Designing a minibinder against DivK, one mutant at a time

The target is DivK, a bacterial cell cycle response regulator.

Target sequence: MKKILVAEDDELNRMVIKEMLALIVPNVNIEIVDNGLEAYLKLKENSYDLILTDIDMPKLDGRELLKKVKGELHLNIPIICVTAFAVTGDKERLLLEGFDDYLSKPIDMNKLGEVIRKFLGENID

Starting minibinder sequence: GPFPFTPEEMREVAKQFPSPEAKRLAERVLEAERNGERPDDFIESFYSLLRYYMRKEREKEQKQ

Predicted starting complex, target first:
Amino acid sequence: MKKILVAEDDELNRMVIKEMLALIVPNVNIEIVDNGLEAYLKLKENSYDLILTDIDMPKLDGRELLKKVKGELHLNIPIICVTAFAVTGDKERLLLEGFDDYLSKPIDMNKLGEVIRKFLGENID
Amino acid sequence: GPFPFTPEEMREVAKQFPSPEAKRLAERVLEAERNGERPDDFIESFYSLLRYYMRKEREKEQKQ
């Protein structure tokens, strides 16, 4: 069973993305944490197939989490930035930093589905 | 873009969701709009969720 880790600090955004993922990928295990430090601790003890992380989070932000995933933990897990940044230059900068892709807020269901299929494959639906 | 749902539509769709949290989200959205709060990312994301759900339900009805 595939597993997705989601790090999102806003309670209502966590609730919305949980419902979105339940509809798109009902057979995938979804774990949601409310900050980057909790995400990092989960990654040290558990295996995941995809990470969705906000950038602006308390305790450990998304860029710090990226560095721990790729640089400290050496995980080959795709890590997707979920961000309110809307300008084209932001996407290029995030990818150069090492994020595997991004999703802009507000999250669109079709775009979310596209990103998940891109990194988890077609057989998850 | 244009606001896609009346309060009545939003509550009715939320009642059909399998999760009770959808009802809580719908009421929070309606409260924000009533109070003139700036749109929050979760509100627009929730609209995307509702549009997706309604489209899927319409497709099921057409196959029946």

Every structure and every effect described here is computed, an interface score from a structure prediction model, and none has been confirmed by experiment.

Problem: F42 and S48 both sit on the binder's helix 3. What happens when the mutant F42N/S48H gives the first a polar side chain and the second a larger, ring-bearing one?

Solution: Predicted binding is reduced, so the starting design remains the baseline. There, the binder's F42 packs against the target's L12, N13 and V16, and its backbone hydrogen-bonds to N13. N42 turns to D10 and K105 instead, hydrogen-bonding to both, and no longer touches L12 or V16. S48 loses its hydrogen bonds to D108 and the backbone of M109, while H48 packs on P106, I107 and D108. Polar asparagine is probably a poor substitute for phenylalanine beside nonpolar L12 and V16, though the two mutations can't be separated.

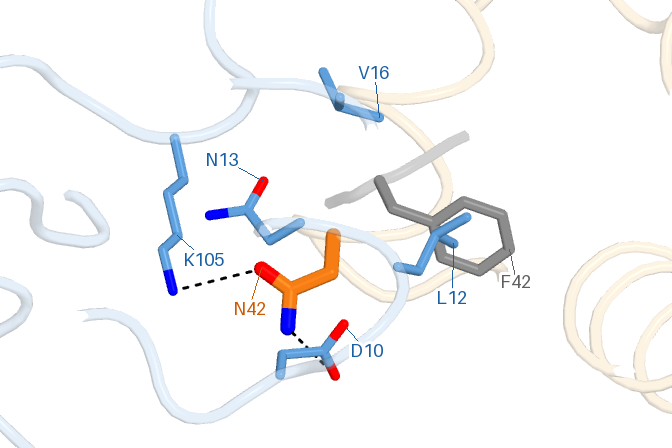
Close-up of F42N, with the old side chain gray, the new one orange, and the target's D10, L12, N13, V16 and K105 blue. The close-ups each come from a single predicted structure, whose polar contacts are dashed; only those that persist from model to model count as bonds in the text.

Problem: K23 lies on helix 2 of the binder. Does replacing this charged residue with proline, as K23P, matter?

Solution: Predicted binding is unchanged, and the baseline stays as it was. Neither K23 nor P23 has a steady contact with the target, which fits the flat result. Two contacts do appear elsewhere, a salt bridge from the binder's R28 to the target's E11 and a hydrogen bond from R55 to N110, but they bring no predicted gain.

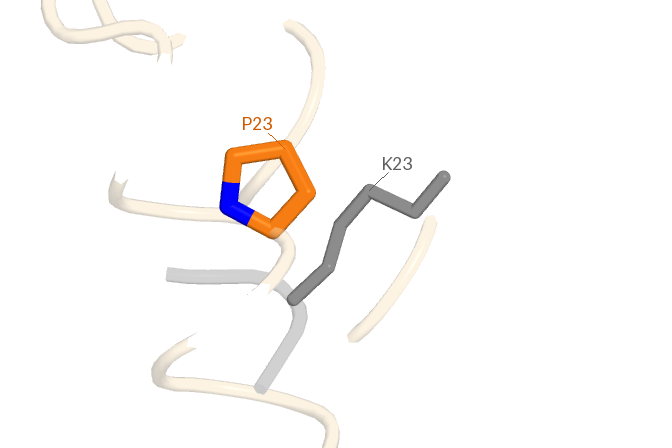
Close-up of K23P, where no target residue is close enough to be drawn.

Problem: Y52 is a large aromatic residue on helix 3. Can the small, nonpolar valine of Y52V stand in for it?

Solution: The modelled interface deteriorates, and the mutation is dropped. Y52 packs on the target's L23 and M109, whereas V52 reaches only M109. The binder's L49 also loses its packing on M109, and S19 loses its hydrogen bond to E19. New contacts from R28 and K56 don't make up for this. The likeliest reason is size: valine has too little side chain to cover both target residues.

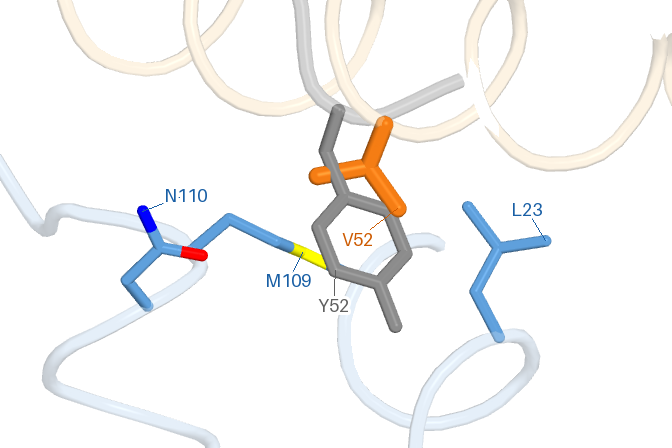
Close-up of Y52V, with the target's L23, M109 and N110.

Problem: F17 sits in the loop before helix 2. What does F17L do, trading an aromatic ring for a smaller nonpolar side chain?

Solution: F17L is predicted to boost binding, and it becomes the new baseline. F17 makes only marginal contact with the target's E19 and L23, while L17 packs properly on L23. Nearby, the binder's P18 now packs on the target's A22, and the backbone of the binder's own A22 hydrogen-bonds to the target's E19. Perhaps the smaller leucine simply fits better beside L23.

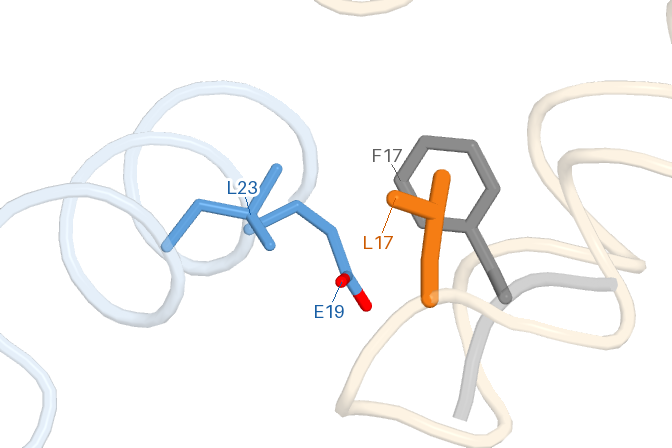
Close-up of F17L, with the target's E19 and L23.

Problem: The mutant S19T/P39R changes two loop positions. S19 gains a methyl group as threonine, and P39 becomes a positively charged arginine. Which way does the prediction go?

Solution: Predicted binding is improved, and both mutations are carried forward. S19 already hydrogen-bonds to the target's E19. T19 keeps that bond, adds one from its backbone to E19, and packs on K18 and E19. Position 39 has no steady target contact before or after. L17 loses its steady packing on L23 along the way. The extra contacts at T19 are a plausible source of the gain, but P39R was never tested apart from it.

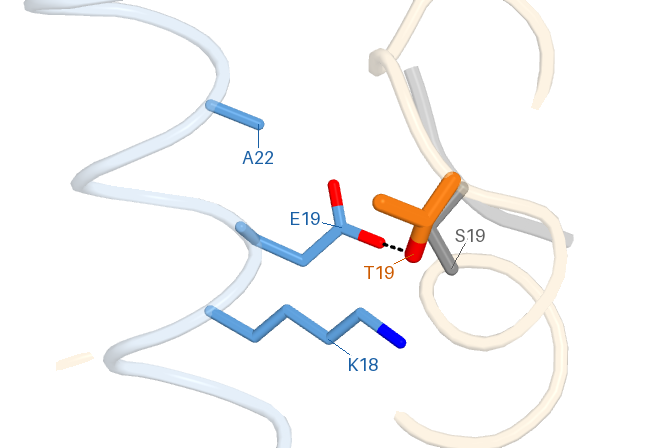
Close-up of S19T, with the target's K18, E19 and A22.

Problem: Back to position 42 on helix 3. F42L keeps the side chain nonpolar but removes the aromatic ring. Is that enough?

Solution: Predicted binding is sharply reduced, and the baseline keeps F42. In the baseline this residue packs on the target's L12, N13 and V16, with a backbone hydrogen bond to N13. For L42 the model settles on no trustworthy arrangement, so there are no new contacts to compare. The size of the drop therefore goes unexplained by contacts.

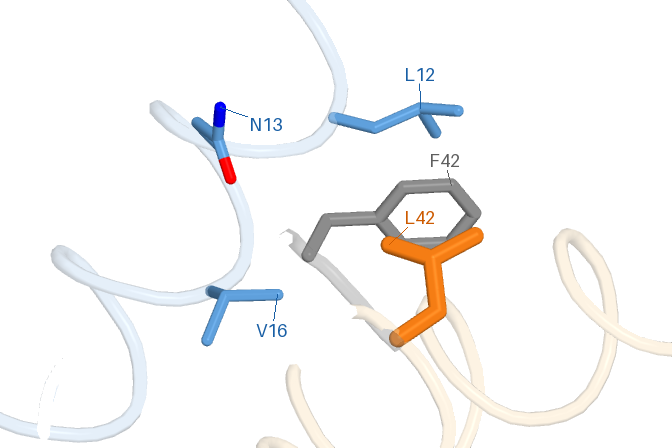
Close-up of F42L laid onto the earlier design's pose, with the target's L12, N13 and V16.

Problem: The mutant F3L/A22G/E31R touches three regions: the N-terminal loop at position 3, and helix 2 at positions 22 and 31. What do a smaller nonpolar residue, a glycine and a reversed charge add up to?

Solution: The modelled interface improves, and all three mutations join the baseline. Positions 3 and 31 have no steady target contact in either version. At position 22 the backbone hydrogen bond to the target's E19 survives the change to glycine. The one new contact is the binder's E21 packing on E19. That is little to explain the gain, and no single mutation can be credited.

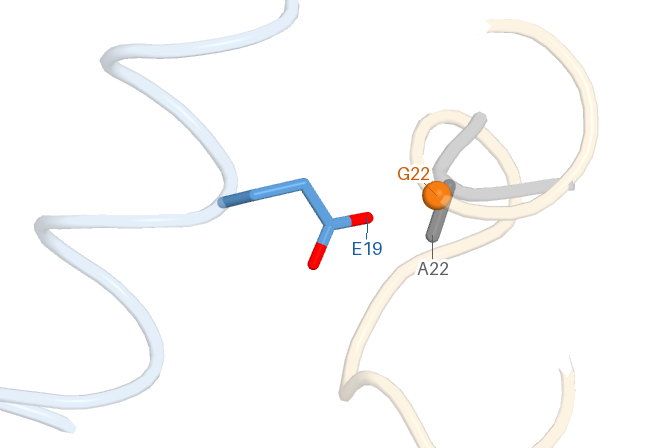
Close-up of A22G, with the target's E19.

Problem: R24 is on helix 2 and Q62 near the end of helix 3. What follows from R24E/Q62A, which reverses the charge at 24 and trims 62 to alanine?

Solution: Predicted binding is reduced, and the baseline is kept. R24 packs on the target's M15. E24 still does, but now sits close to the target's E11, also negative. Position 62 has no steady contact either way. Packing is also lost between the binder's E21 and E19, D41 and P106, and F42 and V16. Repulsion between the two acids is a reasonable suspect.

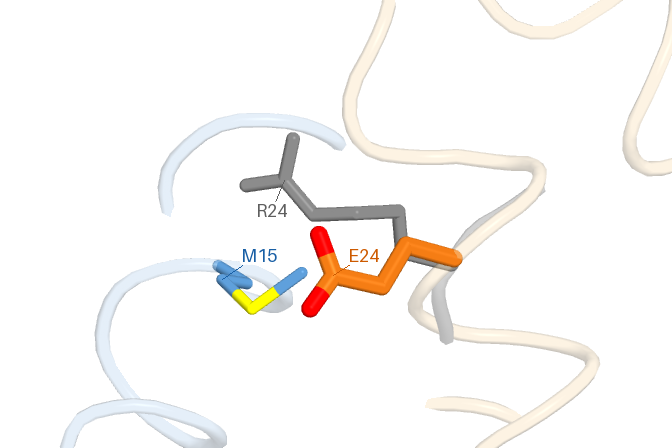
Close-up of R24E, with the target's M15.

Problem: The mutant P20E/R24Y/F46I puts an acid at the start of helix 2, a tyrosine further along it, and a smaller nonpolar residue on helix 3. Does the aromatic ring at 24 help?

Solution: Not in this company: predicted binding is much reduced, and nothing is carried forward. Y24 packs on both L12 and M15 of the target, where R24 packs on M15 alone. E20 loses the faint contact that P20 has with E19, and position 46 stays at the edge of V16. Elsewhere E21 loses E19, R28 loses L12 and F42 loses N13. An acid at 20, near acidic E19, may be unhelpful, but the three mutations can't be told apart.

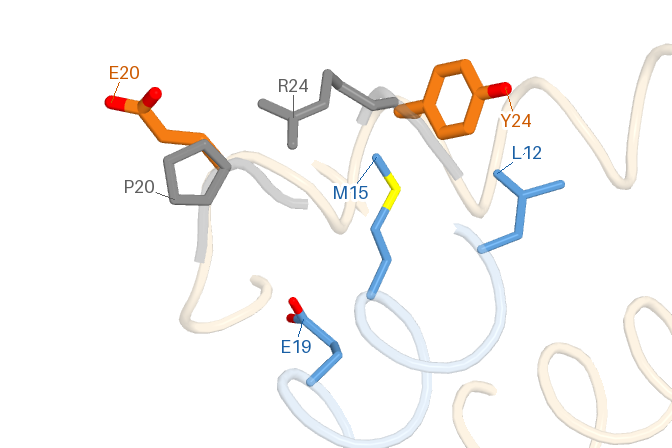
Close-up of R24Y and P20E, with the target's L12, M15 and E19.

Problem: P20F/L49F/Y52F adds aromatic rings at positions 20 and 49 and removes the hydroxyl from Y52. Positions 49 and 52 are on helix 3. Is more aromatic surface better?

Solution: The mutant is predicted to diminish binding, so the baseline stands. F49 packs on the same target residues as L49, namely E19, M20, L23 and M109. F52 even gains L23 and I24 alongside M109. The losses are around the loop: P18 no longer packs on the target's A22 and L23, T19 loses its backbone hydrogen bond to E19, and F20 has no steady contact. Bulky phenylalanine at 20 may disturb that stretch, but this remains a guess.

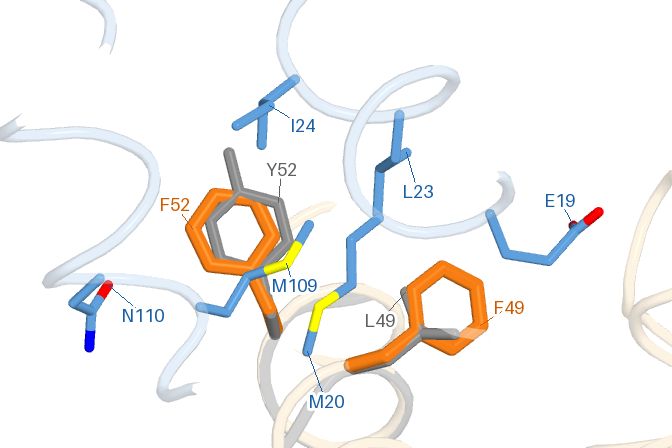
Close-up of L49F and Y52F, with the target's E19, M20, L23, I24, M109 and N110.

Problem: What if P20, at the start of helix 2, becomes glycine, the smallest residue, with P20G alone?

Solution: Predicted binding is about the same, and the baseline keeps its proline. Both P20 and G20 make only slight contact with the target's E19. The binder's L17 picks up packing on E19 while E21 gives its own up. With so little contact at stake, a flat result is unsurprising.

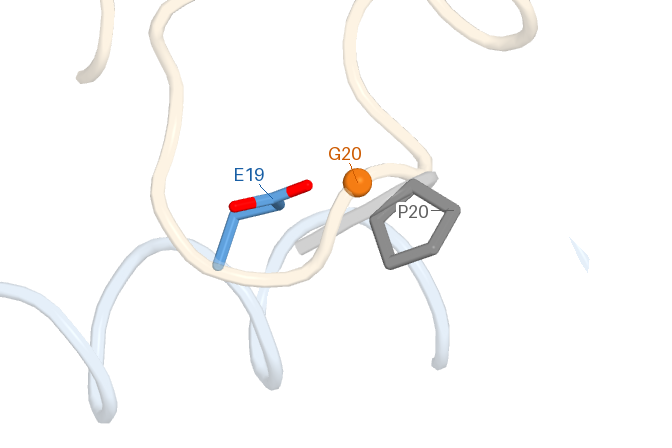
Close-up of P20G, with the target's E19.

Problem: E21 is on helix 2. E21D keeps the negative charge but shortens the side chain. Does the length matter?

Solution: There is no real change in predicted binding, and E21 stays in the baseline. E21 packs on the target's M15 and E19 and forms a salt bridge with K18. D21 keeps only M15, perhaps because it is shorter. Losing the salt bridge without a predicted penalty suggests that it contributes little here.

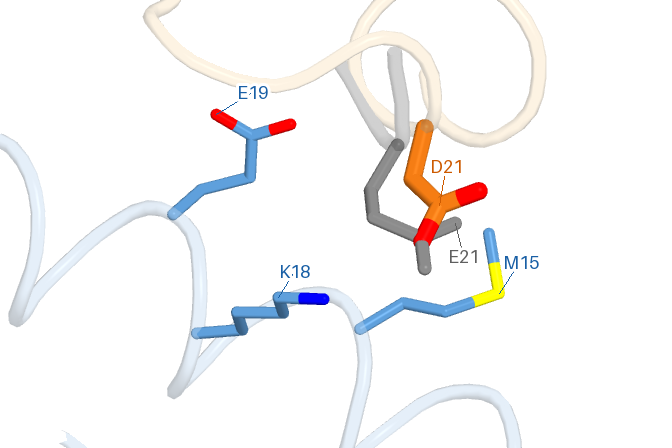
Close-up of E21D, with the target's M15, K18 and E19.

Problem: D41 is an acid on helix 3. What does D41K, a full reversal of charge, do?

Solution: Predicted binding is reduced, and D41 is retained. D41 packs on the target's K105 and P106, and K41 keeps only K105. That leaves two positively charged lysines side by side, where the baseline pairs opposite charges, and this probably accounts for the decline.

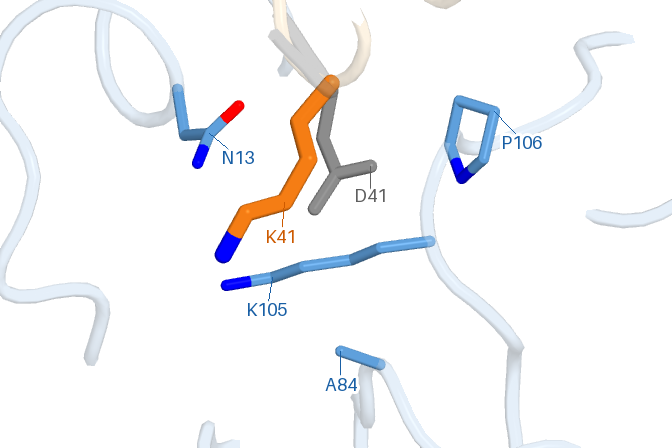
Close-up of D41K, with the target's N13, A84, K105 and P106.

Problem: L17I/E21I places isoleucine in the loop and on helix 2. The first mutation reshapes a nonpolar side chain, and the second removes a charge. Can the interface absorb both?

Solution: The modelled interface deteriorates badly, and the mutant is set aside. I17 loses the light contact that L17 has with E19 and L23. I21 packs on M15, K18 and E19 but can't form the salt bridge to K18. P18 also loses the target's A22 and L23, and T19 its backbone hydrogen bond to E19. The loop's hold on the target appears weakened, though which mutation is responsible is unclear.

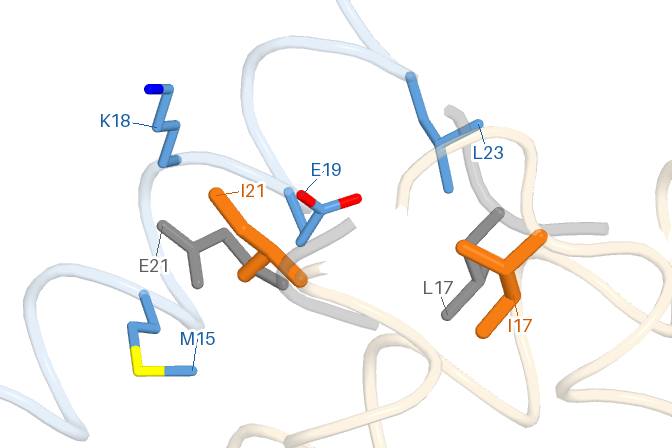
Close-up of E21I and L17I, with the target's M15, K18, E19 and L23.

Problem: R24E/F42L combines two mutations already seen, the acid on helix 2 and the leucine on helix 3. How do they fare together in the current baseline?

Solution: Predicted binding is essentially unchanged, and neither mutation is adopted. L42 packs on the target's L12 and N13 but not V16, which the binder's F46 now covers. E24 has no steady contact, and R28 forms a salt bridge with E11. E21 loses its packing on M15 and E19, while L17 gains E19. This tempers the earlier F42L result, and the contacts don't settle why the two differ.

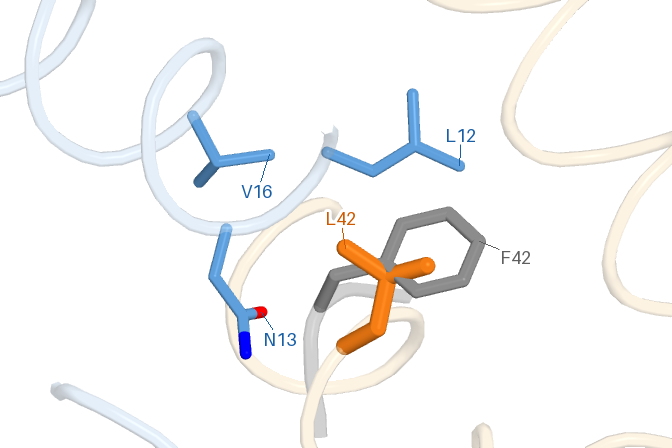
Close-up of F42L, with the target's L12, N13 and V16.

Problem: P20G returns, now with K56R on helix 3, which swaps one positive side chain for another. Does P20G/K56R move the prediction?

Solution: It leaves predicted binding where it was, and the baseline is untouched. K56 has no steady target contact, whereas the side chain of R56 hydrogen-bonds to the backbone of L23. G20 again makes slight contact with E19, L17 gains packing there and E21 loses it. One added hydrogen bond evidently isn't enough to shift the prediction.

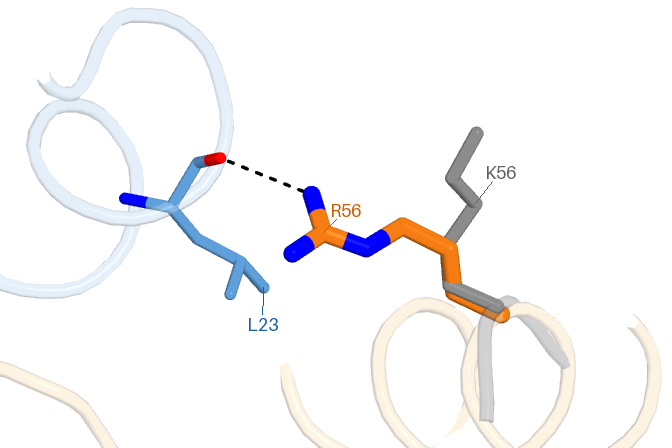
Close-up of K56R, with the target's L23.

Problem: What does R24E do on its own, with nothing else altered?

Solution: Predicted binding is reduced, and arginine stays at 24. E24 still packs on the target's M15, as R24 does, but lies close to E11. Since the packing is kept, the clash of like charges is the likelier cause.

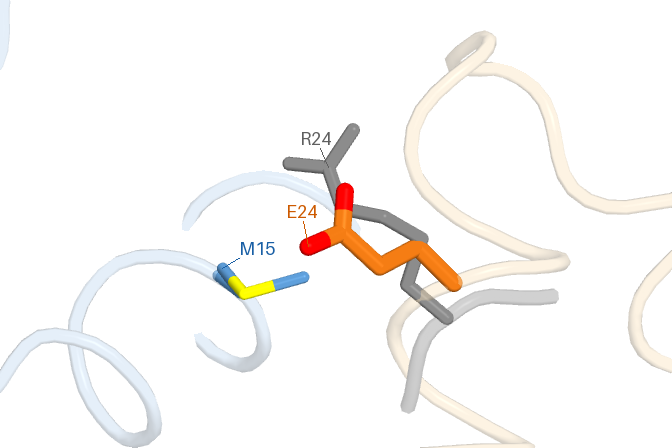
Close-up of R24E, with the target's M15.

Problem: E21V/L49D/Y53P swaps an acid for a nonpolar residue on helix 2, then puts an acid and a proline on helix 3. What becomes of the interface?

Solution: Predicted binding falls steeply, and the baseline is kept. The model offers no reliable placement for the mutant, so only the losses can be described. L49 packs on the target's E19, M20, L23 and M109, Y53 packs on L23, and E21 touches M15, E19 and K18. A charged aspartate is a poor match for L49's largely nonpolar surroundings, and proline tends to disrupt helices. Either could contribute.

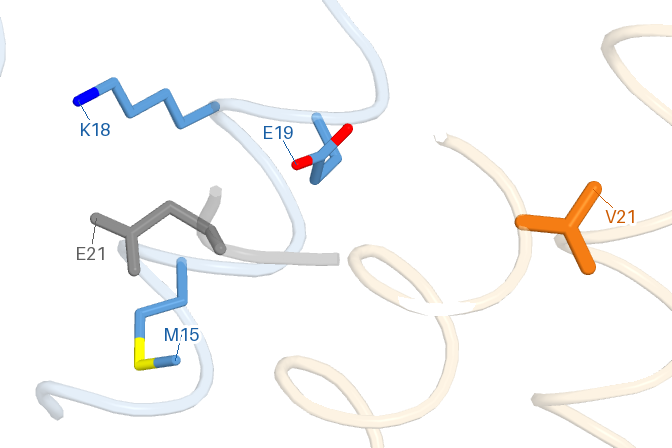
Close-up of E21V laid onto the earlier design's pose, with the target's M15, K18 and E19.

Problem: T19K/S45F/R55L changes the loop and two helix 3 positions, bringing in a long positive charge, a bulky ring and a nonpolar side chain. Can the binder take it?

Solution: The mutant is predicted to diminish binding severely, and it isn't carried forward. Again the model gives no dependable pose. In the baseline T19 makes two hydrogen bonds to the target's E19, the side chain of S45 hydrogen-bonds to the backbone of I107, and R55 only grazes N110. Phenylalanine can't replace serine's hydrogen bond, but the three effects can't be separated.

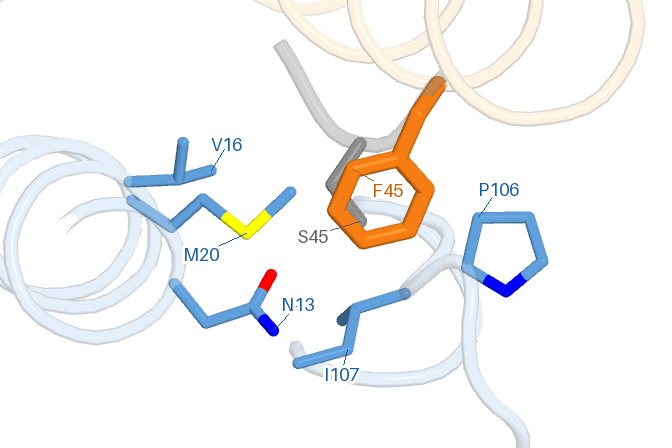
Close-up of S45F laid onto the earlier design's pose, with the target's N13, V16, M20, P106 and I107.

The best design overall is therefore the baseline set by F3L/A22G/E31R, which also carries F17L, S19T and P39R. Its predicted binding is far better than the starting design's.

Final minibinder sequence: GPLPFTPEEMREVAKQLPTPEGKRLAERVLRAERNGERRDDFIESFYSLLRYYMRKEREKEQKQ

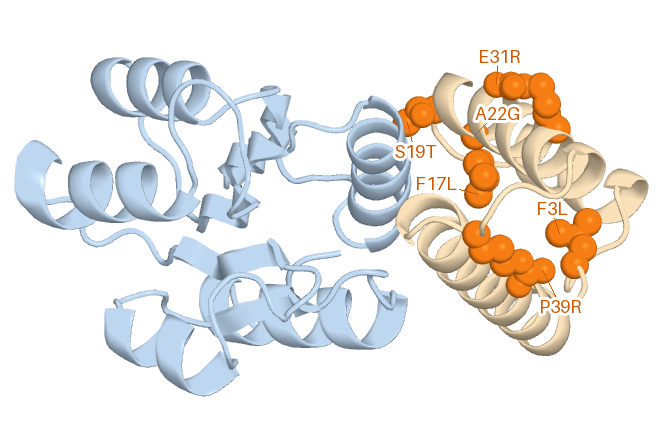
The whole final complex, with the target pale blue, the binder pale orange, and the side chains that differ from the start shown as orange spheres.

What does DivK want from a binder? The predictions favor a nonpolar center on helix 3. L49 packs on E19, M20, L23 and M109, and Y52 on M109, where valine is too small. F42 covers L12, N13 and V16. Asparagine there did poorly alongside S48H, while leucine was costly once and harmless once beside R24E, so phenylalanine is the safer choice, not a proven need.

Around that center, charge matters. The predictions favor an acid at 41, next to the target's K105, and disfavor a lysine. They favor arginine over glutamate at 24, near E11, although the penalty vanished when F42L came along. At the loop, leucine at 17 beats phenylalanine, and threonine at 19, bonded to E19, arrived with a gain. S45 and S48 supply hydrogen bonds to the target's 107–109 stretch, and both were changed only in mutants that did worse.

Some positions are forgiving. Proline at 23, glycine at 20 and aspartate at 21 all left the prediction level. What to avoid is a like charge beside E11 or K105, and, more tentatively, an acid at 49 or large changes at several contact positions at once.